The binder covers a patch of sheet on its target, together with the neighbouring loops and a stretch of helix, where hydrophobic side chains lie among polar and charged ones. The target is the molybdopterin synthase sulfur carrier subunit from Thermoprotei, and the binder is a nanobody.

Target sequence: MKITILFFATLRDKFGKEKTVKLNRNSTRLIEVISKVDGLKEEIVEGGSIKKMYKILVNGINVEFLDKLDTLVRDGDEICIFPPAGGG

Starting nanobody: QVQLQESGGGLVQAGGSLRLSCAASGTISSIHFMGWYRQAPGKERELVAGITSRGRIYYADSVKGRFTISRDNAKNTVYLQMNSLKPEDTAVYYCAVNLIKEDEDYGLLDYWGQGTQVTVSS

Here is the predicted structure of the unmutated complex.
């Protein structure tokens, strides 16, 4: 399967605008996709949970309304990651 | 800016049907997701059904087989056909959209409707 991750705001400086993750599976958990991108898990996950004020969308749906890091993803899904808003 | 106009809520007996509508207008060219959420008294807001710009559809397990979401792209309107309604479906139903703005670093804008009450009596 092929998953597209889009990065926004300051995450673009670290990861670029887009990464493609390819896996030889029909579906997997969101955390497995995150783990395939160097440095991403450390940036957005702490203690097995999404860090506060980060937002992750799977096909436009905030994963807080799904299964969070255990959310199932499949071929062609689009993941959008937004860092905390504000700050100076 | 996006304006959401909801309609179709009301009071219905168990087993009945309602159809909710949500029309989006304004700066709508980049709507990524449109969907319905609900919040019952004393509970957290939950996603009920949604549809993406690419046509992918989500349903909560509690409504699968009973609710059908559809979209009229020409009208930027999403519909929720609710059949076989149960008292447990009683809630305020909210239409929501999100937009991803590629030109700004923050990128994400969420817009919510005012909510429409659905009450299912036994």

Every structure and outcome here comes from computational prediction, not measurement. Numbering runs sequentially along each chain rather than following an antibody scheme. Each mutant is made from, and compared with, the template, meaning the best design so far. Residues belong to the binder unless assigned to the target.

## Lysine at 56

Arg56Lys, in CDR2, is predicted to bind about as well as the template. Lysine keeps the salt bridge to target Asp77, sheds a close approach to the like-charged target Arg74, and hydrogen-bonds to the backbone of target Gly76. Elsewhere, Asp105 loses its backbone hydrogen bond with target Ala9. The starting design remains the template.

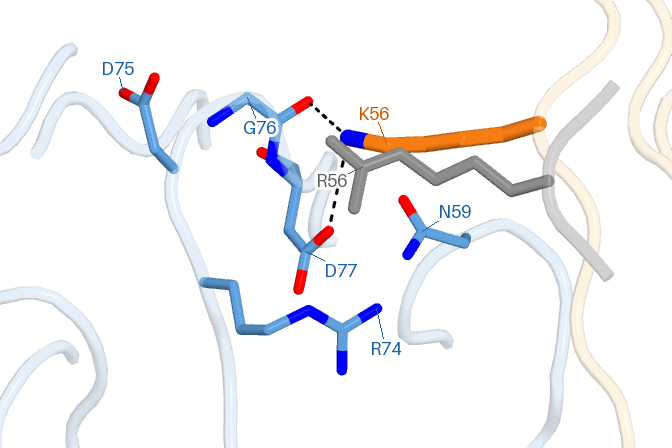
Arg56Lys near target Arg74, Gly76 and Asp77, with the old side chain gray, the new one orange and target residues blue. These views use one predicted model apiece and draw its polar contacts as dashes; the discussion ignores those that don't recur across predictions.

## Arginine at 104

Glu104Arg leaves predicted binding essentially unchanged and is not kept. Neither side chain at this CDR3 position makes a lasting target contact, which probably explains why reversing the charge matters so little. Asp105 again loses its bond to target Ala9.

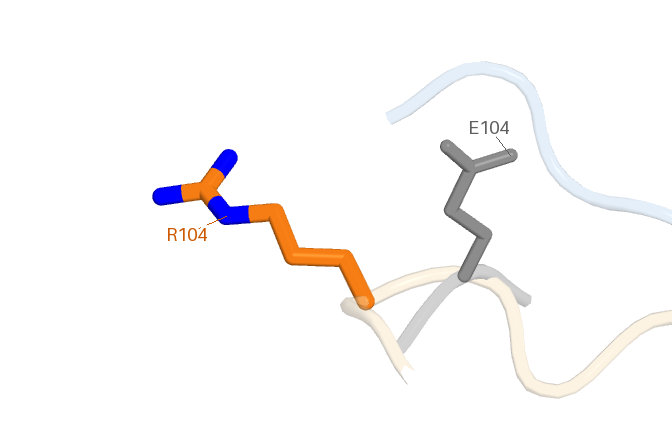
Glu104Arg, with the old binder overlaid on the new pose and no target residue near enough to draw.

## Tyrosine at 56

With Arg56Tyr, predicted binding is similar, so the template stands. The ring rests against target Asn59 and gives up the salt bridge to target Asp77, suggesting that this charge pair is dispensable. Leu108 gains contact with target Lys55, while Thr52 loses its packing and Asp105 its backbone bond.

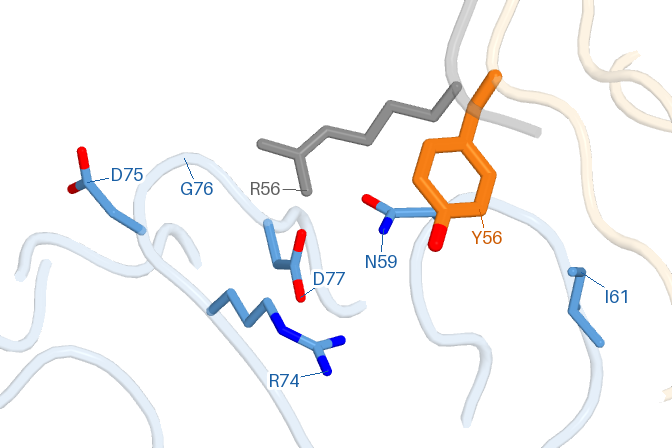
Arg56Tyr with target Asn59, Ile61 and Asp77.

## Positions 99, 106 and 107

The CDR3 mutant Leu99Gln, Tyr106Gly and Gly107Tyr is predicted to bind better and becomes the template. In effect, a tyrosine moves one place along the loop. Positions 106 and 107 only graze the target around its Phe82, before and after, and position 99 has no steady partner. Leu108 gains packing against target Lys55, but the contacts do not clearly explain the gain or single out a replacement.

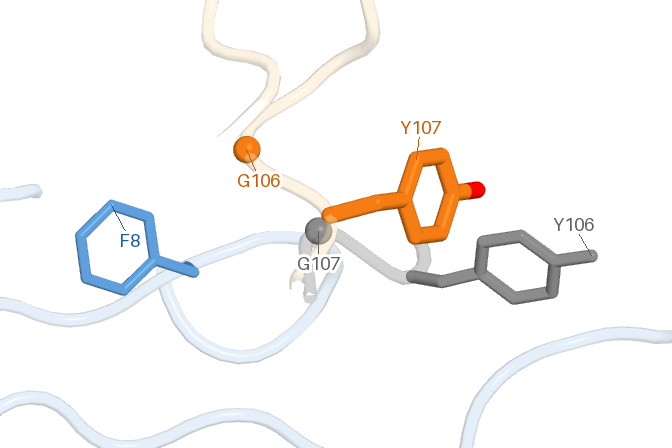
Tyr106Gly and Gly107Tyr near target Phe8, with the old binder overlaid on the new pose.

## Positions 32, 33 and 98

Combining His32Gln, Phe33Ile and Asn98Thr gives a mutant predicted to bind worse, and it is dropped. In CDR1, isoleucine still covers target Gly60 and Ile61, while glutamine loses histidine's faint contacts. In CDR3, threonine lacks Asn98's hydrogen bond to the backbone of target Gly60. That loss is one plausible cause, though a salt bridge from Glu102 to target Arg12 also disappears.

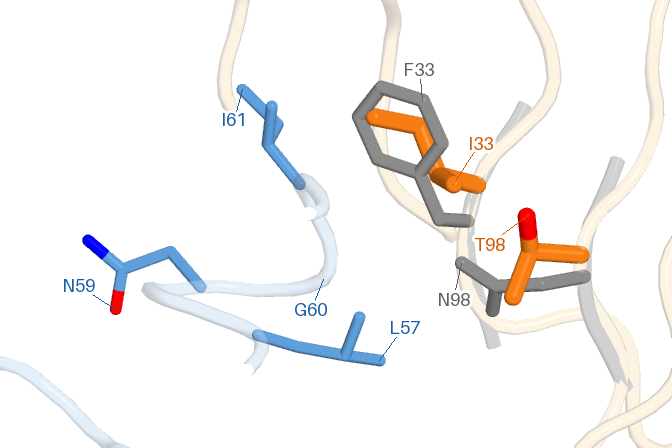
Phe33Ile and Asn98Thr with target Leu57, Gly60 and Ile61.

## Positions 102, 105 and 106

Glu102Pro, Asp105Leu and Gly106Ser together worsen predicted binding and are not kept. Proline cannot form the salt bridge with target Arg12, and Leu105 only brushes the target, without the backbone bond to its Ala9. Serine touches as lightly as glycine did. Adding proline and removing glycine may also restrict the shapes CDR3 can take.

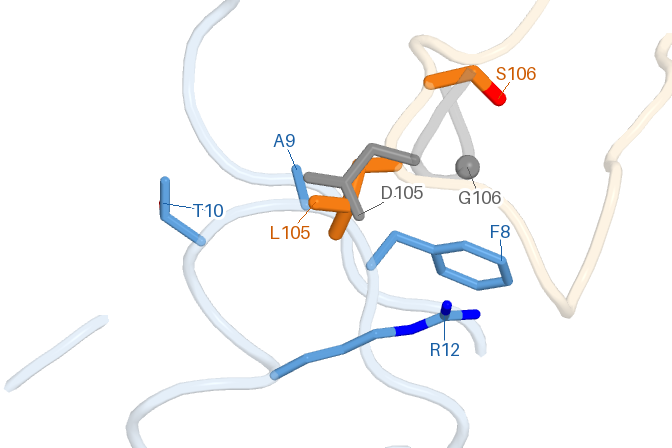
Asp105Leu and Gly106Ser beside target Phe8, Ala9 and Arg12.

## Positions 98, 105 and 110

The mutant carrying Asn98Asp, Asp105Pro and Asp110Thr is predicted to bind far worse and is discarded. In the template, these positions bond to target Gly60, Ala9 and Lys55, respectively. The mutant cannot be placed reliably on the target, so its contacts are unknown. Chemically, aspartate lacks asparagine's side-chain hydrogen-bond donor and proline lacks a backbone NH, and either could matter.

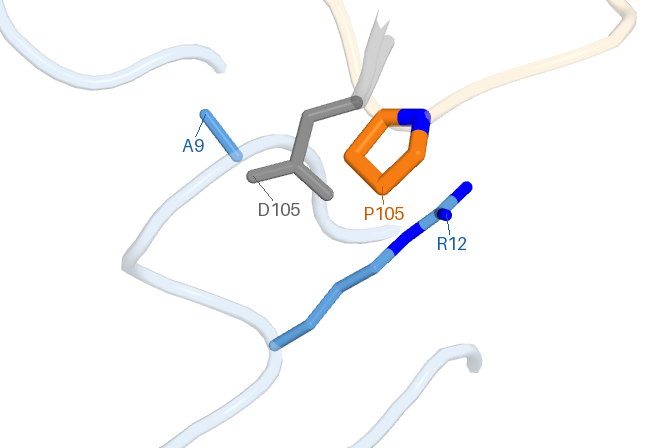
Asp105Pro with target Ala9 and Arg12.

## Positions 33 and 54

Pairing Phe33Leu with Arg54Lys is predicted to make binding worse, so neither is kept. Lysine preserves the salt bridge to target Glu78, but the smaller leucine covers target Ile61 without Gly60. Asn98's hydrogen bond, Glu102's salt bridge and Trp112's contact with target Phe65 all go, although Leu47 gains contact with that ring. Phe33 may help seat the surrounding interface.

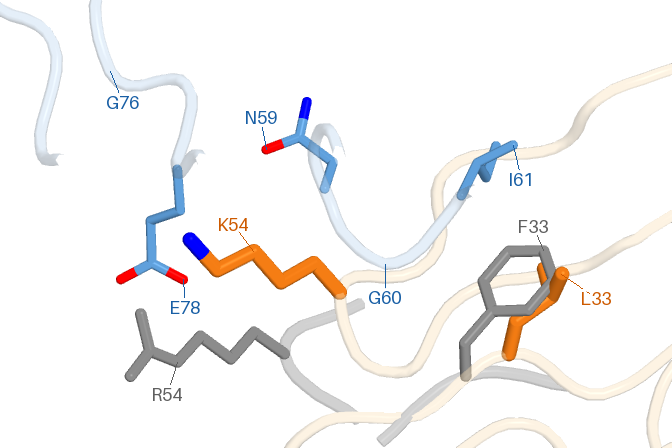
Phe33Leu and Arg54Lys with target Gly60, Ile61 and Glu78.

## Tryptophan at 107

Tyr107Trp makes little difference to predicted binding, and tyrosine stays. Where tyrosine skims target Phe82, the larger indole lies against target Ala9 and Ala85. More contact does not necessarily improve a prediction.

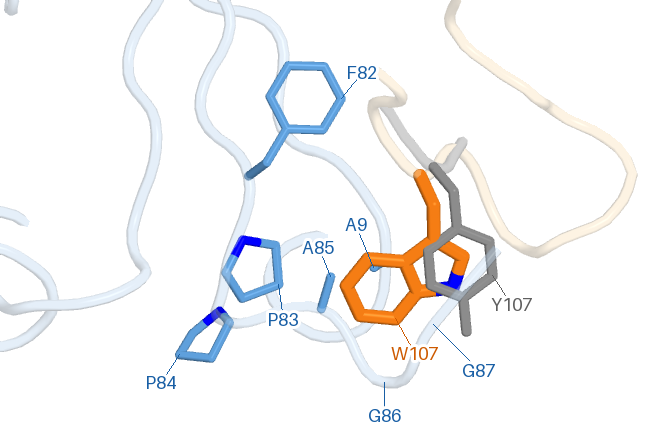
Tyr107Trp near target Ala9, Phe82 and Ala85.

## Asparagine at 52

Thr52Asn is predicted to bind far better and becomes the template. Threonine at this CDR2 position hardly reaches target Asn59, whereas asparagine hydrogen-bonds to its backbone. The amide extends farther than threonine's hydroxyl, which probably lets it span the gap. As a lone replacement it earns the credit, although part of its effect may come through a new backbone hydrogen bond from Asp105 to target Arg12.

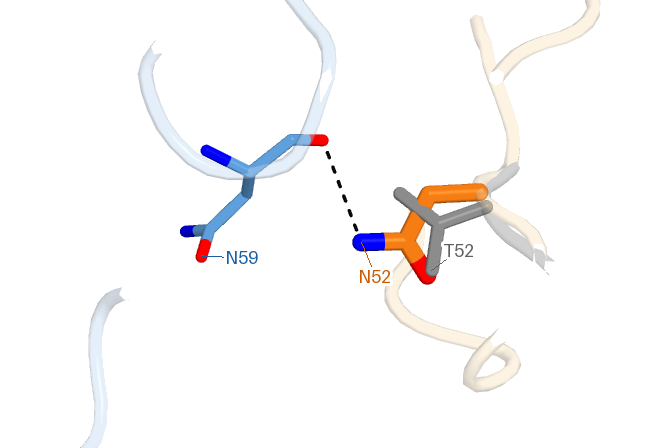
Thr52Asn beside target Asn59.

## Positions 54, 98 and 105

With Arg54His, Asn98Ala and Asp105Met, the nanobody is predicted to bind worse, and the template holds. Histidine loses the salt bridge to target Glu78, and alanine has no amide to offer target Gly60. Methionine retains the bonds to target Ala9 and Arg12, which use the binder's backbone, so suspicion falls mainly on the other replacements.

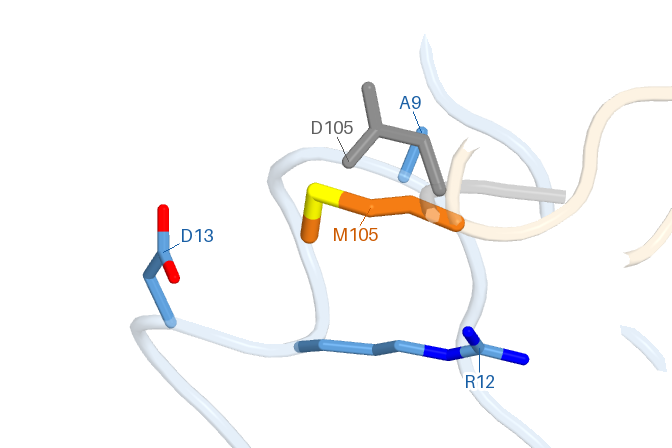
Asp105Met with target Ala9, Arg12 and Asp13.

## Tyrosine at 98

Asn98Tyr alone is predicted to bind far worse and is rejected. The hydrogen bond to target Gly60 gives way to glancing contacts with target Gly60, Asn62 and Phe65. Threonine, aspartate and alanine here also appear in poorer mutants, suggesting that the site needs asparagine's compact amide, and that small size alone is not enough.

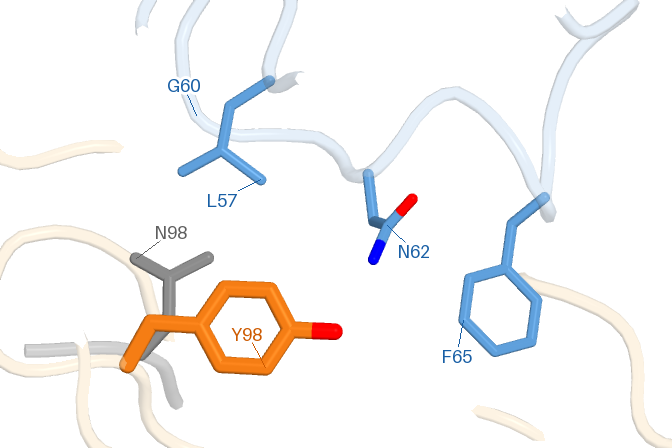
Asn98Tyr among target Leu57, Gly60, Asn62 and Phe65.

## Phenylalanine at 108

Predicted binding is worse with Leu108Phe, so leucine stays. The ring still meets target Leu57 and Phe82 but loses target Lys55. Asp110's salt bridge to that lysine and Asp105's bond to target Arg12 also vanish. A broad, flat ring may fit this part of the sheet less well than branched leucine.

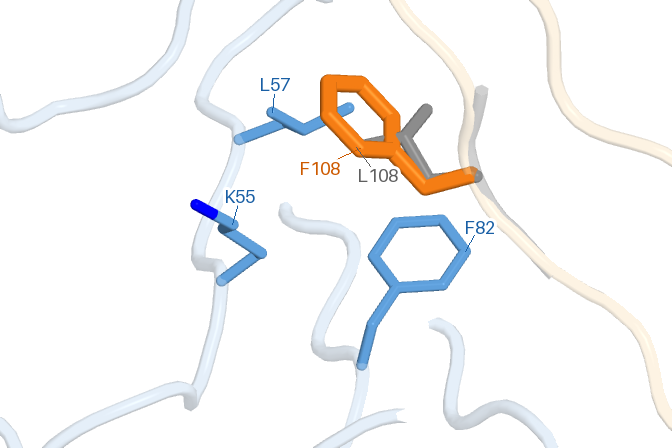
Leu108Phe with target Lys55, Leu57 and Phe82.

## Positions 32, 33 and 58

His32Leu, Phe33Trp and Tyr58Leu yield a mutant predicted to bind far worse, which is set aside. Leu32 touches the target only lightly, as histidine did, and Trp33 still covers target Gly60 and Ile61. Leu58 keeps target Ile61 but no longer reaches target Leu66. Tyr107 gains target Ala85, while Asp105 loses its bond to target Arg12. Lost reach at 58 or extra bulk at 33 could be responsible.

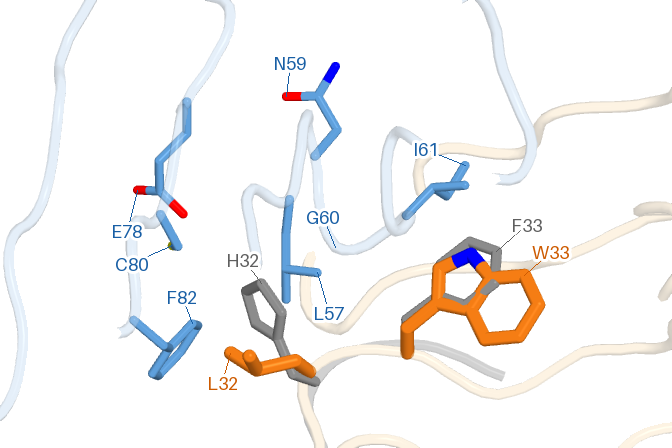
Phe33Trp and His32Leu with target Leu57, Gly60, Ile61 and Phe82.

## Positions 32 and 110

His32Leu with Asp110Thr is predicted to bind better, and both enter the template. Leucine trades histidine's faint contacts for hydrophobic packing against target Phe82. Threonine gives up the salt bridge to target Lys55, and Asp105's bond to target Arg12 goes too. The new packing may outweigh these losses, but neither replacement is tested alone. Each appeared earlier in a far poorer mutant, so a group's outcome need not apply to every member.

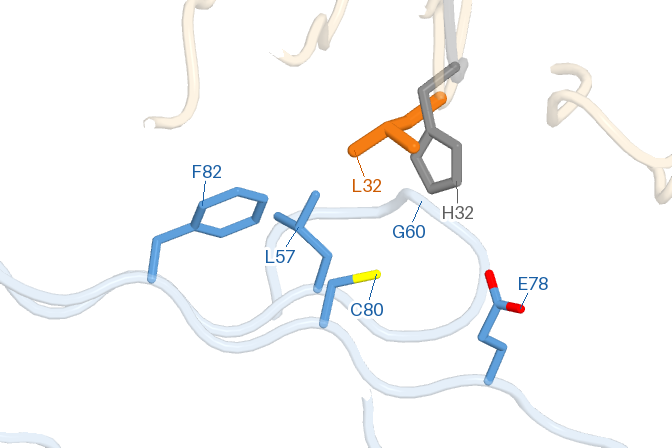
His32Leu near target Leu57, Cys80 and Phe82.

## Positions 107 and 108

The double mutant Tyr107Met and Leu108Tyr is predicted to bind worse and is not adopted. In this template Tyr107 lies against target Ala9, Pro83 and Ala85, whereas methionine makes only slight contact. Tyr108 keeps leucine's partners, and Arg56 loses its packing against target Asn59. Both losing a ring at 107 and adding one at 108 are plausible causes.

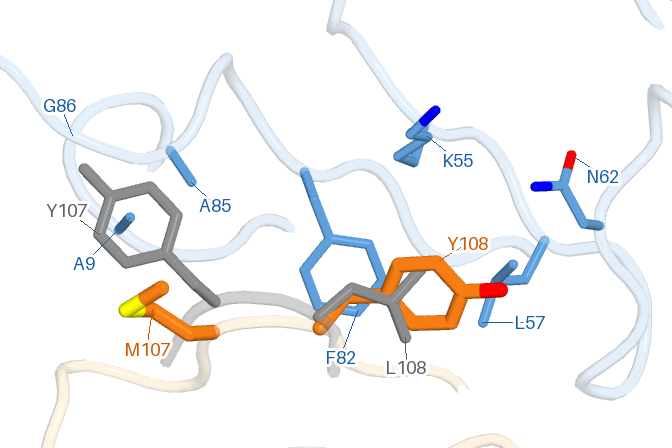
Leu108Tyr and Tyr107Met with target Ala9, Lys55, Leu57, Phe82 and Ala85.

## Lysine at 54

Arg54Lys is predicted to bind on a par with the template, which keeps arginine. Either positive side chain pairs with target Glu78. This points to Phe33Leu as the likelier liability in the earlier pairing, although the template has since changed.

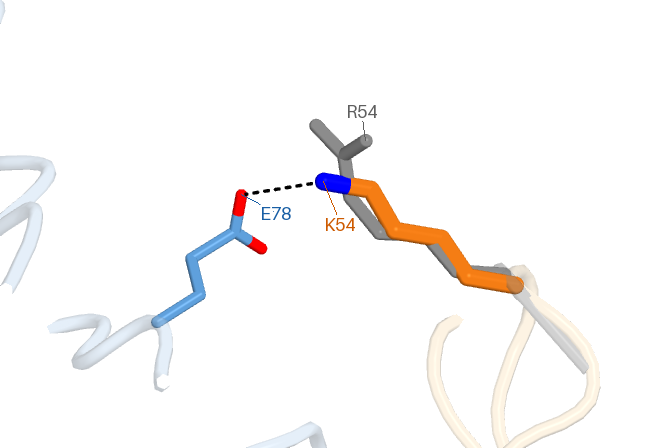
Arg54Lys beside target Glu78.

## Leucine at 100

Ile100Leu has no clear effect on predicted binding and is not carried forward. Both isomers nestle against target Phe8 and Phe82, so these rings seem to accept either branching pattern in a hydrophobic side chain of this size.

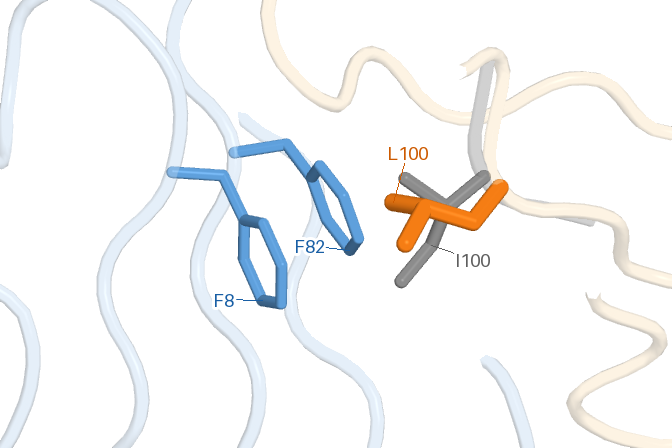
Ile100Leu with target Phe8 and Phe82.

## Positions 54, 56 and 107

Arg54Tyr, Arg56Asn and Tyr107Trp together leave predicted binding about level, and the template is unchanged. Tyr54 hydrogen-bonds to target Glu78 in place of the salt bridge, Asn56 loses arginine's contacts, and Trp107 adds target Pro84. Glu104 gains a backbone bond to target Arg12, while Ile100 loses target Phe82. The CDR2 salt bridges appear replaceable, though gains may be masking losses.

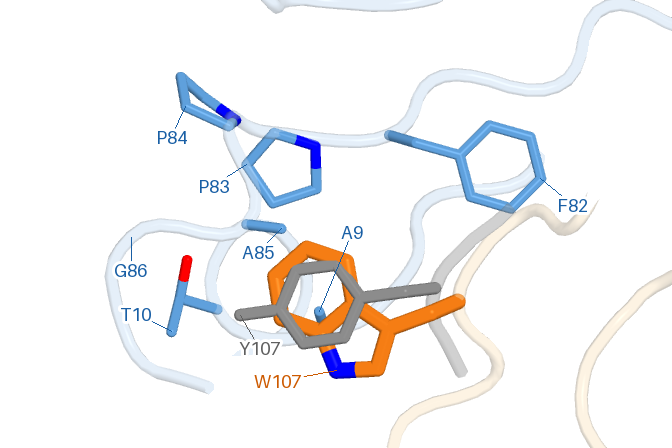
Tyr107Trp with target Ala9, Pro83, Pro84 and Ala85.

## What the target wants

The best design carries His32Leu, Thr52Asn, Leu99Gln, Tyr106Gly, Gly107Tyr and Asp110Thr. It is predicted to bind far better than the start, with a confidently modelled interface.

Final nanobody: QVQLQESGGGLVQAGGSLRLSCAASGTISSILFMGWYRQAPGKERELVAGINSRGRIYYADSVKGRFTISRDNAKNTVYLQMNSLKPEDTAVYYCAVNQIKEDEDGYLLTYWGQGTQVTVSS

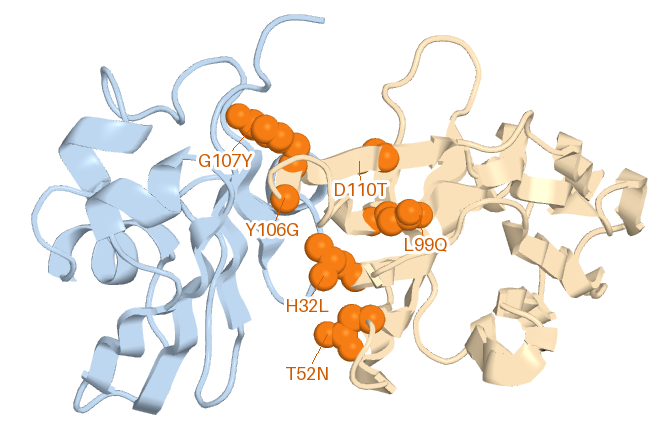
The final complex, with the target pale blue, the binder pale orange and side chains that differ from the start as orange spheres.

The predictions most clearly favor asparagines at 52 and 98, hydrogen-bonded to the target's backbone at Asn59 and Gly60. Around them they favor fitted hydrophobic side chains: Phe33 and Tyr58 over target Ile61, leucine at 108 and probably 32 against target Phe82, and isoleucine or leucine at 100 against target Phe8. Tyrosine or tryptophan suits 107, and framework Tyr37 and Trp112 cover target Phe65.

Charge appears less important at 54, 56, 104 and 110, although a polar partner for target Glu78 may be worth keeping. The predictions argue against replacing Asn98 or putting an aromatic ring at 108. On the weaker evidence of combined replacements, they also discourage resizing Phe33, shortening Tyr58 and placing proline at 102 or 105.